Client: The target is a tautomerase cis-CaaD-like domain-containing protein from Agaricineae, possibly just one domain of it: MSSPWPSEVQDCFVSIKPDLESDFTPAAYNKLLNTLFPVNTPYTVFPQVHRHEDHILPSARTTFTVYYKKSPVFLLDLHSQANLARTSAREVADEHVRTHIRDLLPYCPLPKLHAISAFGTRLAFYTVTPGPGSAILPAKATPSEFPTTGVTPADWWDGDLLEEDGASRLQEAVKEIRTQCENL

The starting design is a 69-residue minibinder: GFIELYFYLKSLSEEEQREVVFEFLERFAEKHGIDIDEAENEAELMFDNGYTLEEIVKILEFLVDMYEN

Structure prediction before any mutation:
């Protein structure tokens, strides 16, 4: 079966142990993002580790921000795949990516800011477009009368990086970002 | 400049590379009032997660440009 990624990227991801809470994949995502945004270009893939933020997600959280020159143009929040099944973990991850987007949006020069929340290889795609009443898509889930519905659904992480659909969606987002940066 | 830093690091063992980059980030953090633990965490992140020297040097250059431009 052909891979959507070079073997050195694919191999990093297939070695992940998805049932371990501590087994998240900053090395694999660094390799992936530096493949999509190479070092010999104006893009910088900047990693950060965040500690002491939340007992619900006790592993250190890694974020990646991609800068075009000095301006942020893309972001990815990374969590261990073992946490996807827990509703409280999904709520915290959703809050984290929305906070990350809000912090960067004033400095983003693009007409659309793409962001990804990842549990291991499982991807949720977020966007925000500028303008009056700017809103992050998907809209934040509202509580329902039934506690098991309307709260950050697991099917927002509906793409898998190692499958054709998830890979194509990421590649299309990156192509859009690079095209928009070239038009600046 | 950073081209010279890259070739200097390339001539060193991984342990020596780690020490040089840790010292760079610690001095950078002291200069700019950044918590030293954050500098140490960033250096550990890069070396423990298989970052190439090119990637590391680019990050160092980016930090200097962002804080000292």
């Amino acid at each position: 079966m052909s891979s959507p990624w070079p073997s050195e990227v694919q191999d990093c991801f297939v070695s992940i142990k998805p049932d371990l809470e501590s087994d998240f994949t900053p090395a694999a995502y660094n390799k992936l993002l530096n493949t999509l945004f190479p070092v010999n270009t104006p893009y910088t893939v900047f990693p950060q580790v965040h500690r002491h933020e939340d007992h619900i997600l006790p592993s250190a959280r890694t974020t990646f921000t991609v800068y075009y020159k000095k301006s942020p143009v893309f972001l990815l929040d990374l969590h261990s795949q073992a946490n996807l099944a827990r509703t409280s973990a999904r709520e915290v991850a959703d809050e984290h990516v929305r906070t990350h987007i809000r912090d960067l949006l004033p400095y983003c020069p693009l007409p659309k800011l793409h962001a990804i929340s990842a549990f291991g290889t499982r991807l949720a795609f977020y966007t925000v477009t500028p303008g009056p009443g700017s809103a992050i898509l998907p809209a934040k889930a509202t509580p329902s009368e039934f506690p098991t519905t309307g709260v950050t659904p697991a099917d927002w992480w509906d793409g898998d990086l190692l499958e054709e659909d998830g890979a194509s969606r990421l590649q299309e987002a990156v192509k859009e970002i690079r095209t928009q940066c070239e038009n600046l | 400049g950073f081209i010279e830093l890259y070739f200097y690091l390339k001539s060193l063992s991984e342990e020596e590379q780690r020490e040089v980059v840790f010292e760079f980030l610690e001095r950078f953090a002291e200069k700019h009032g950044i918590d030293i633990d954050e500098a140490e965490n960033e250096a550990e992140l890069m070396f423990d997660n298989g970052y190439t020297l090119e990637e590391i040097v680019k990050i160092l250059e980016f930090l200097v440009d962002m804080y000292e431009n």

Where do they meet?

Consultant: Mostly along binder helices 3 and 4. Binder I59, F62 and L63 gather around target F46, on a strand, while binder K58 hydrogen bonds to the backbone of target V39, T41 and Y43. Nearby, binder N49, Y51 and E55 meet a target helix carrying P26, A27, N30 and N34. All structures and binding outcomes here are a model's predictions, with no experimental measurement behind them.

Client: What does round 1 do with N49F/K58F/I59E?

Consultant: It is predicted to bind far worse than the start, our baseline, and has no reliable pose. Binder N49 originally rests on target P26 and A27, and I59 on target F46 and P47. Phenylalanine cannot make K58's hydrogen bonds, and glutamate brings charge to a nonpolar patch. Either could hurt, but the mutations are not separated.

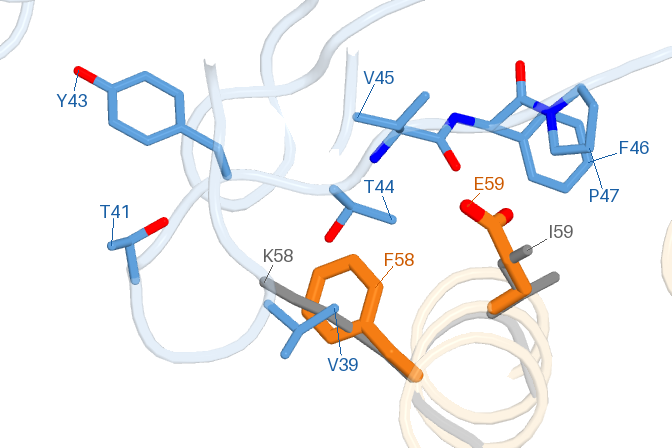
K58F/I59E overlaid on the baseline pose near target V39, Y43, F46 and P47, with old side chains gray, new ones orange and target residues blue. Dashes in these pictures mark polar contacts in a single prediction; a bond that most other predictions lack is treated as absent in the text.

Client: And round 2, E42K/I59V/D65Y?

Consultant: The modelled interaction gets much weaker, and the binder cannot be placed confidently. In the baseline, binder E42 only grazes target F46, P47 and Q48, as D65 does target K70. Removing two acids while trimming I59 may disturb both charge balance and packing.

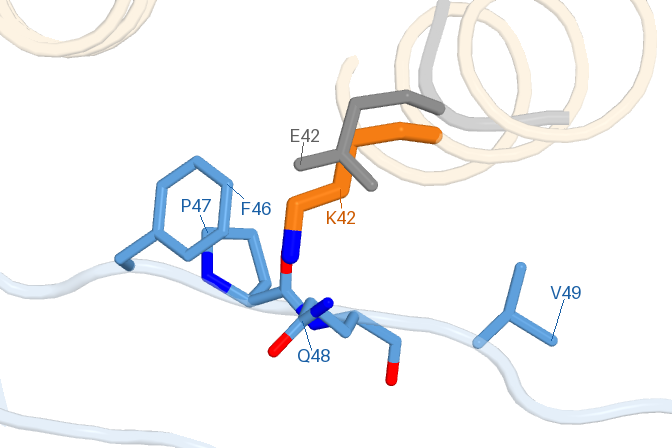
E42K on the baseline pose, beside target F46, P47, Q48 and V49.

Client: How does N41V/K58I fare in round 3?

Consultant: Predicted binding is far worse, again without a dependable pose. Binder N41 normally lies against target V49. My stronger suspicion falls on K58I, since isoleucine has no amino group to offer the target's backbone carbonyls.

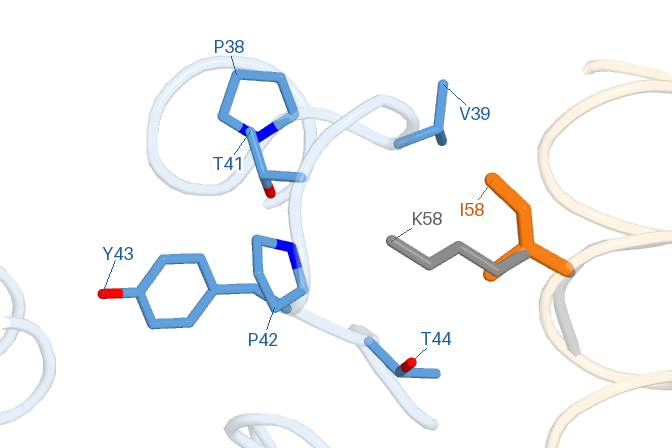
K58I on the baseline pose, near target V39, T41 and Y43.

Client: Round 4 is I59V/M66L. What happens?

Consultant: It is predicted to bind more weakly, so the start remains the baseline. Binder L66 touches target K70 just as methionine does. V59, one carbon smaller than isoleucine, keeps target F46 but loses P47, which plausibly explains the decline.

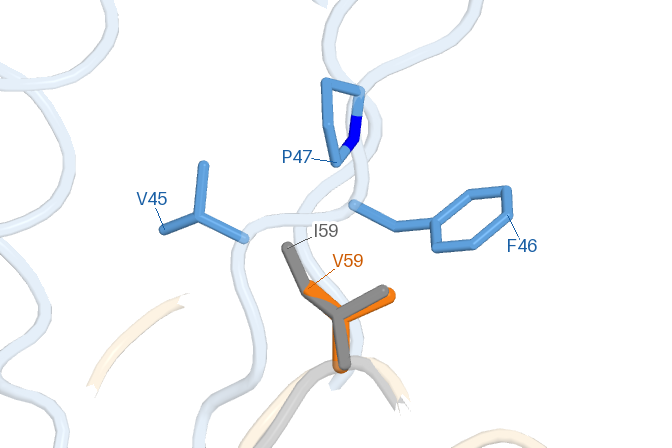
I59V beside target V45, F46 and P47.

Client: What about N49L/G50Q in round 5?

Consultant: This pair is predicted to bind more tightly and becomes the baseline. Binder L49 keeps target P26 and A27, adds P47 and F64, and hydrogen bonds through its backbone to target N30. In the binder's loop, Q50 rests on target A27, where glycine has no steady contact. Binder Y51 also gains a hydrogen bond to the backbone of target V45, though E55 loses its bond to target N30. Leucine probably suits this nonpolar patch better than asparagine, but Q50 may share the credit.

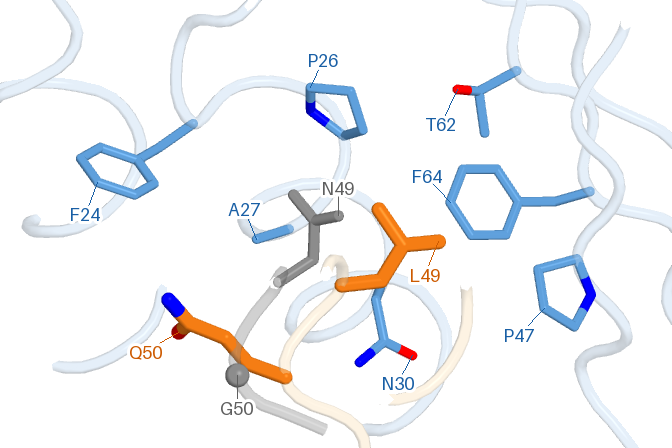
N49L/G50Q among target P26, A27, N30, P47 and F64.

Client: Does D48N/E54S change things in round 6?

Consultant: Predicted binding is essentially unchanged, and neither mutation is kept. Binder position 48 still only brushes target A27, and S54 touches target V39 as glutamate does. Neither charge seems to matter much in this design.

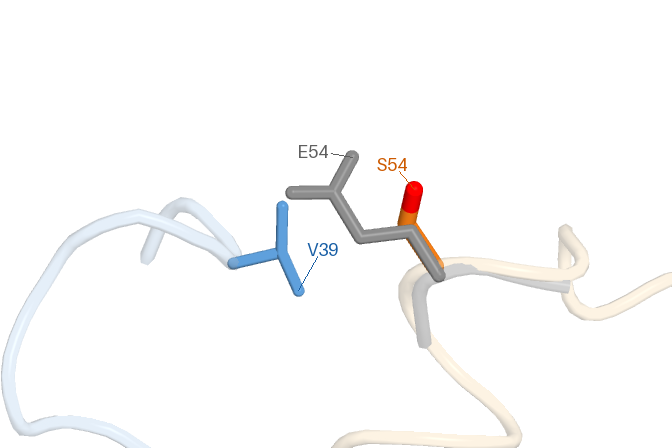
E54S next to target V39.

Client: What comes of round 7, Y51Q/K58M/D65Y?

Consultant: The modelled interaction becomes far weaker, with no trustworthy pose. Baseline Y51 lies against target N30 and P47 and hydrogen bonds to N30 and the V45 backbone. Glutamine lacks its ring, while methionine approximates K58's shape without its charged tip. Those losses seem likelier causes than the change at peripheral D65.

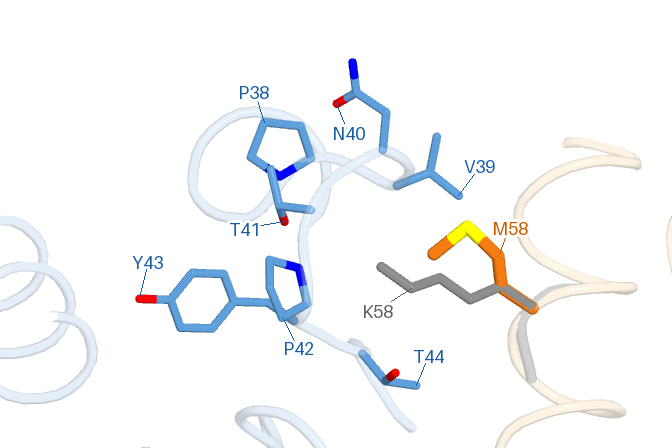
K58M on the baseline pose, facing target V39, T41 and Y43.

Client: And D48E/F62H, in round 8?

Consultant: It is predicted to bind much worse, and its placement is uncertain. Binder D48 hardly reaches target A27, whereas F62 nestles against target T44, F46 and Y67. Smaller, more polar histidine probably fits that aromatic patch poorly.

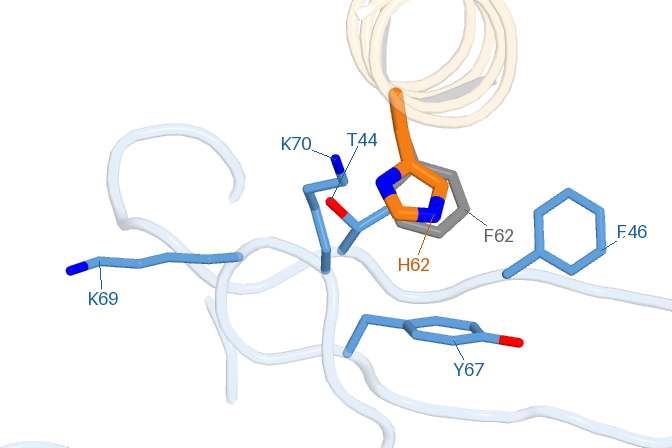
F62H on the baseline pose, near target T44, F46 and Y67.

Client: Round 9 brings Q50R/K58E/D65N. How does it do?

Consultant: Far worse in predicted binding, with no clear pose. Binder Q50 and D65 make only modest contact with target A27 and K70, respectively. K58E, however, would point a negative charge at the target's carbonyl oxygens, likely turning attraction into repulsion.

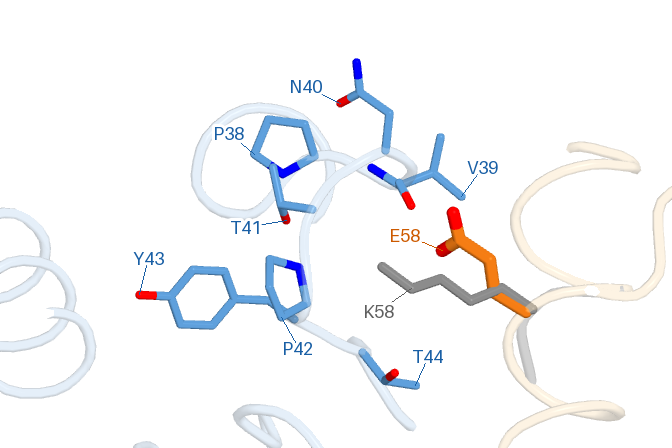
K58E on the baseline pose, beside target V39, T41 and Y43.

Client: What does Y51K/K58R give in round 10?

Consultant: A much weaker modelled interaction, and no settled pose. Arginine keeps the charge, but its broad, flat tip may not fit where lysine meets three target backbone groups. Losing binder Y51's ring against target P47 could equally be responsible.

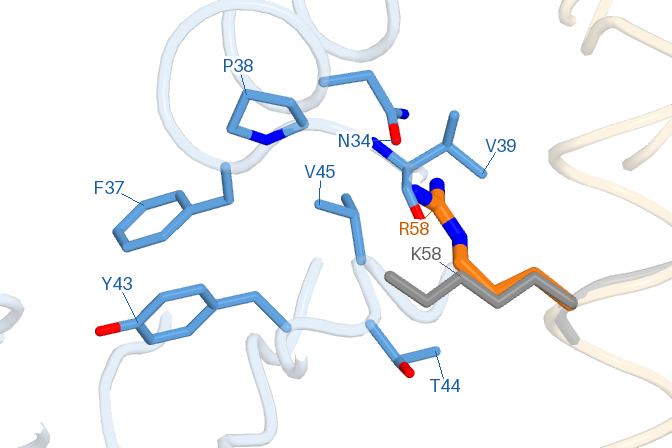
K58R on the baseline pose, near target N34, V39, Y43 and V45.

Client: How about round 11, Y51H/E55S?

Consultant: That design is predicted to bind far more weakly and lacks a convincing pose. Baseline E55 leans on target N34 and V39. Serine may fall short of them, and histidine may be too short to reproduce binder Y51's bond to target V45.

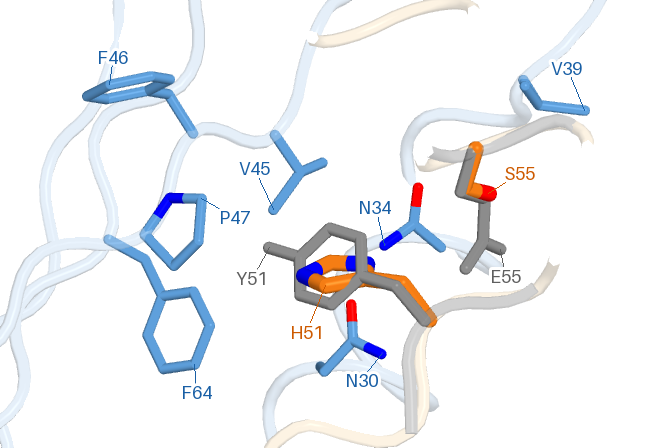
Y51H/E55S on the baseline pose, with target N30, N34, V39, V45 and P47.

Client: And K58Y/M66D in round 12?

Consultant: Predicted binding falls sharply, leaving the pose unresolved and round 5 still the baseline. Aspartate might in principle pair with target K70, which binder M66 touches, but a tyrosine hydroxyl is unlikely to replace K58's bonds to the target backbone.

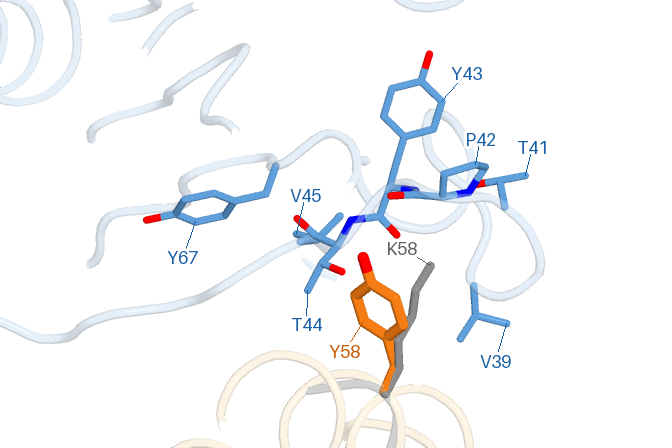
K58Y on the baseline pose, near target V39, T41, Y43 and Y67.

Client: What happens with E42L/L45D/D48E in round 13?

Consultant: The modelled interaction gets stronger, and all three helix 3 mutations join the baseline. Binder L45 lies against target P47, Q48 and V49; its replacement D45 keeps V49, hydrogen bonds to that residue's backbone and forms a salt bridge with target R51. Binder E48, longer than the aspartate that skims target A27, also pairs with R51. Binder L42 covers target F46 and P47 as glutamate does, but without a charge. Elsewhere, binder L49 trades target A27 for V49 and T62, and E55 regains its bond to target N30. The likely gain comes from matching acids to arginine and leucine to nonpolar surface, though no mutation is isolated.

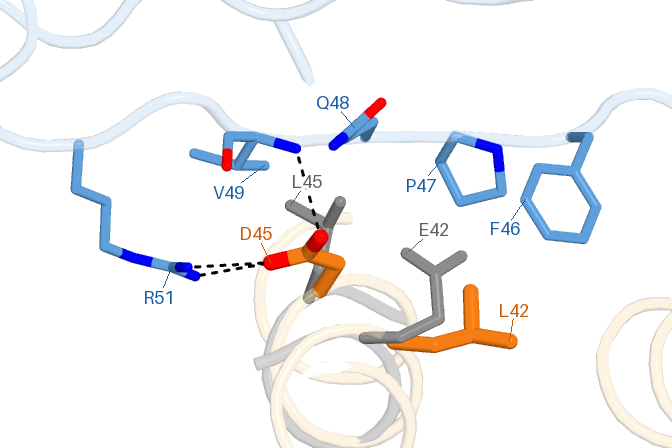
E42L/L45D alongside target F46, P47, Q48, V49 and R51.

Client: Round 14 is Y51H/F62I. What is the result?

Consultant: It is predicted to bind far worse than the new baseline. Binder H51 stays against target N30 and P47, but hydrogen bonds to N30 instead of the V45 backbone. I62 retains phenylalanine's target neighbours, T44, F46 and Y67. Binder L42 and L49 lose some packing, while helix 4 gains some. These shifts do not fully explain so large a drop; the lost backbone bond and phenyl ring may both matter.

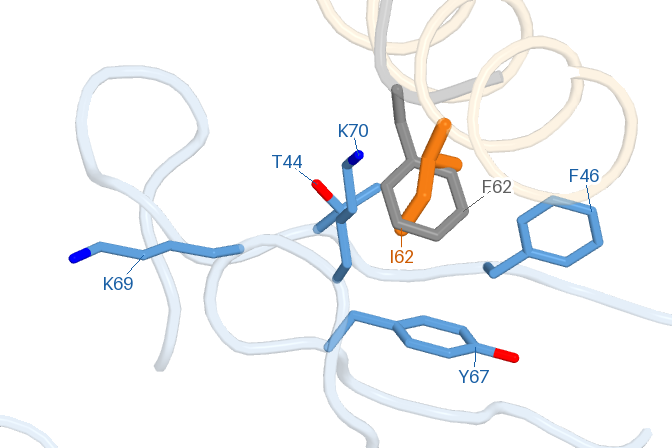
F62I against target T44, F46 and Y67.

Client: And round 15, E44Q/K58E/F62S?

Consultant: Binding is predicted to be much weaker, with no credible pose. Binder E44 scarcely meets target R51, so the likelier causes are reversing K58's charge beside the target backbone and removing F62's ring from target F46 and Y67.

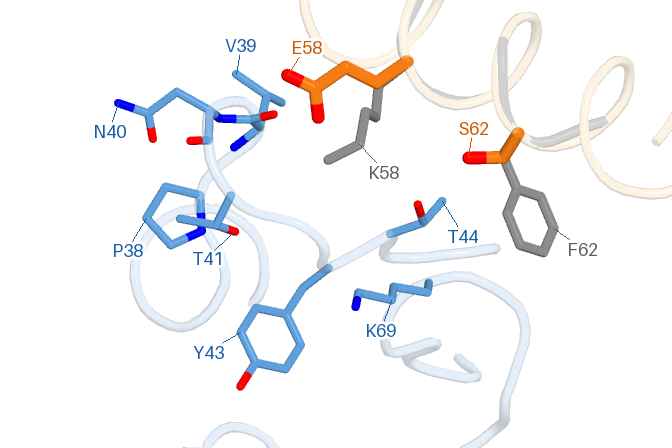
K58E/F62S on the baseline pose, near target V39, T41, Y43 and T44.

Client: Which design comes out best overall?

Consultant: The one from round 13, carrying E42L/L45D/D48E/N49L/G50Q. It is predicted to bind far better than the start, with a confidently modelled interface. Its sequence is: GFIELYFYLKSLSEEEQREVVFEFLERFAEKHGIDIDEAENLAEDMFELQYTLEEIVKILEFLVDMYEN

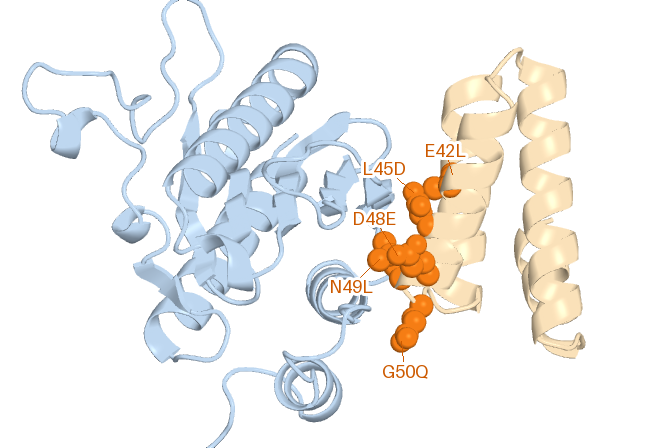
The whole final complex, with the target pale blue, the binder pale orange and side chains that differ from the start as orange spheres.

Client: So what does this target want from a binder?

Consultant: The predictions favor a nonpolar centre with well-placed polar groups around it. Binder L42, I59, F62 and L63 surround target F46, while L49 fills the patch by target P26, P47 and F64, with Q50 alongside. Acids at binder positions 45 and 48 suit target R51. Tyrosine at binder position 51 and lysine at 58 supply hydrogen bonds to the target backbone, and E55 adds one to target N30. Binder position 54 appears more forgiving.

The predictions argue against shrinking or charging I59, and against replacing Y51, K58 or F62, even with similar residues. Every variant altering one of those three is predicted to bind far worse, although each carries other mutations too, so their individual importance remains an inference.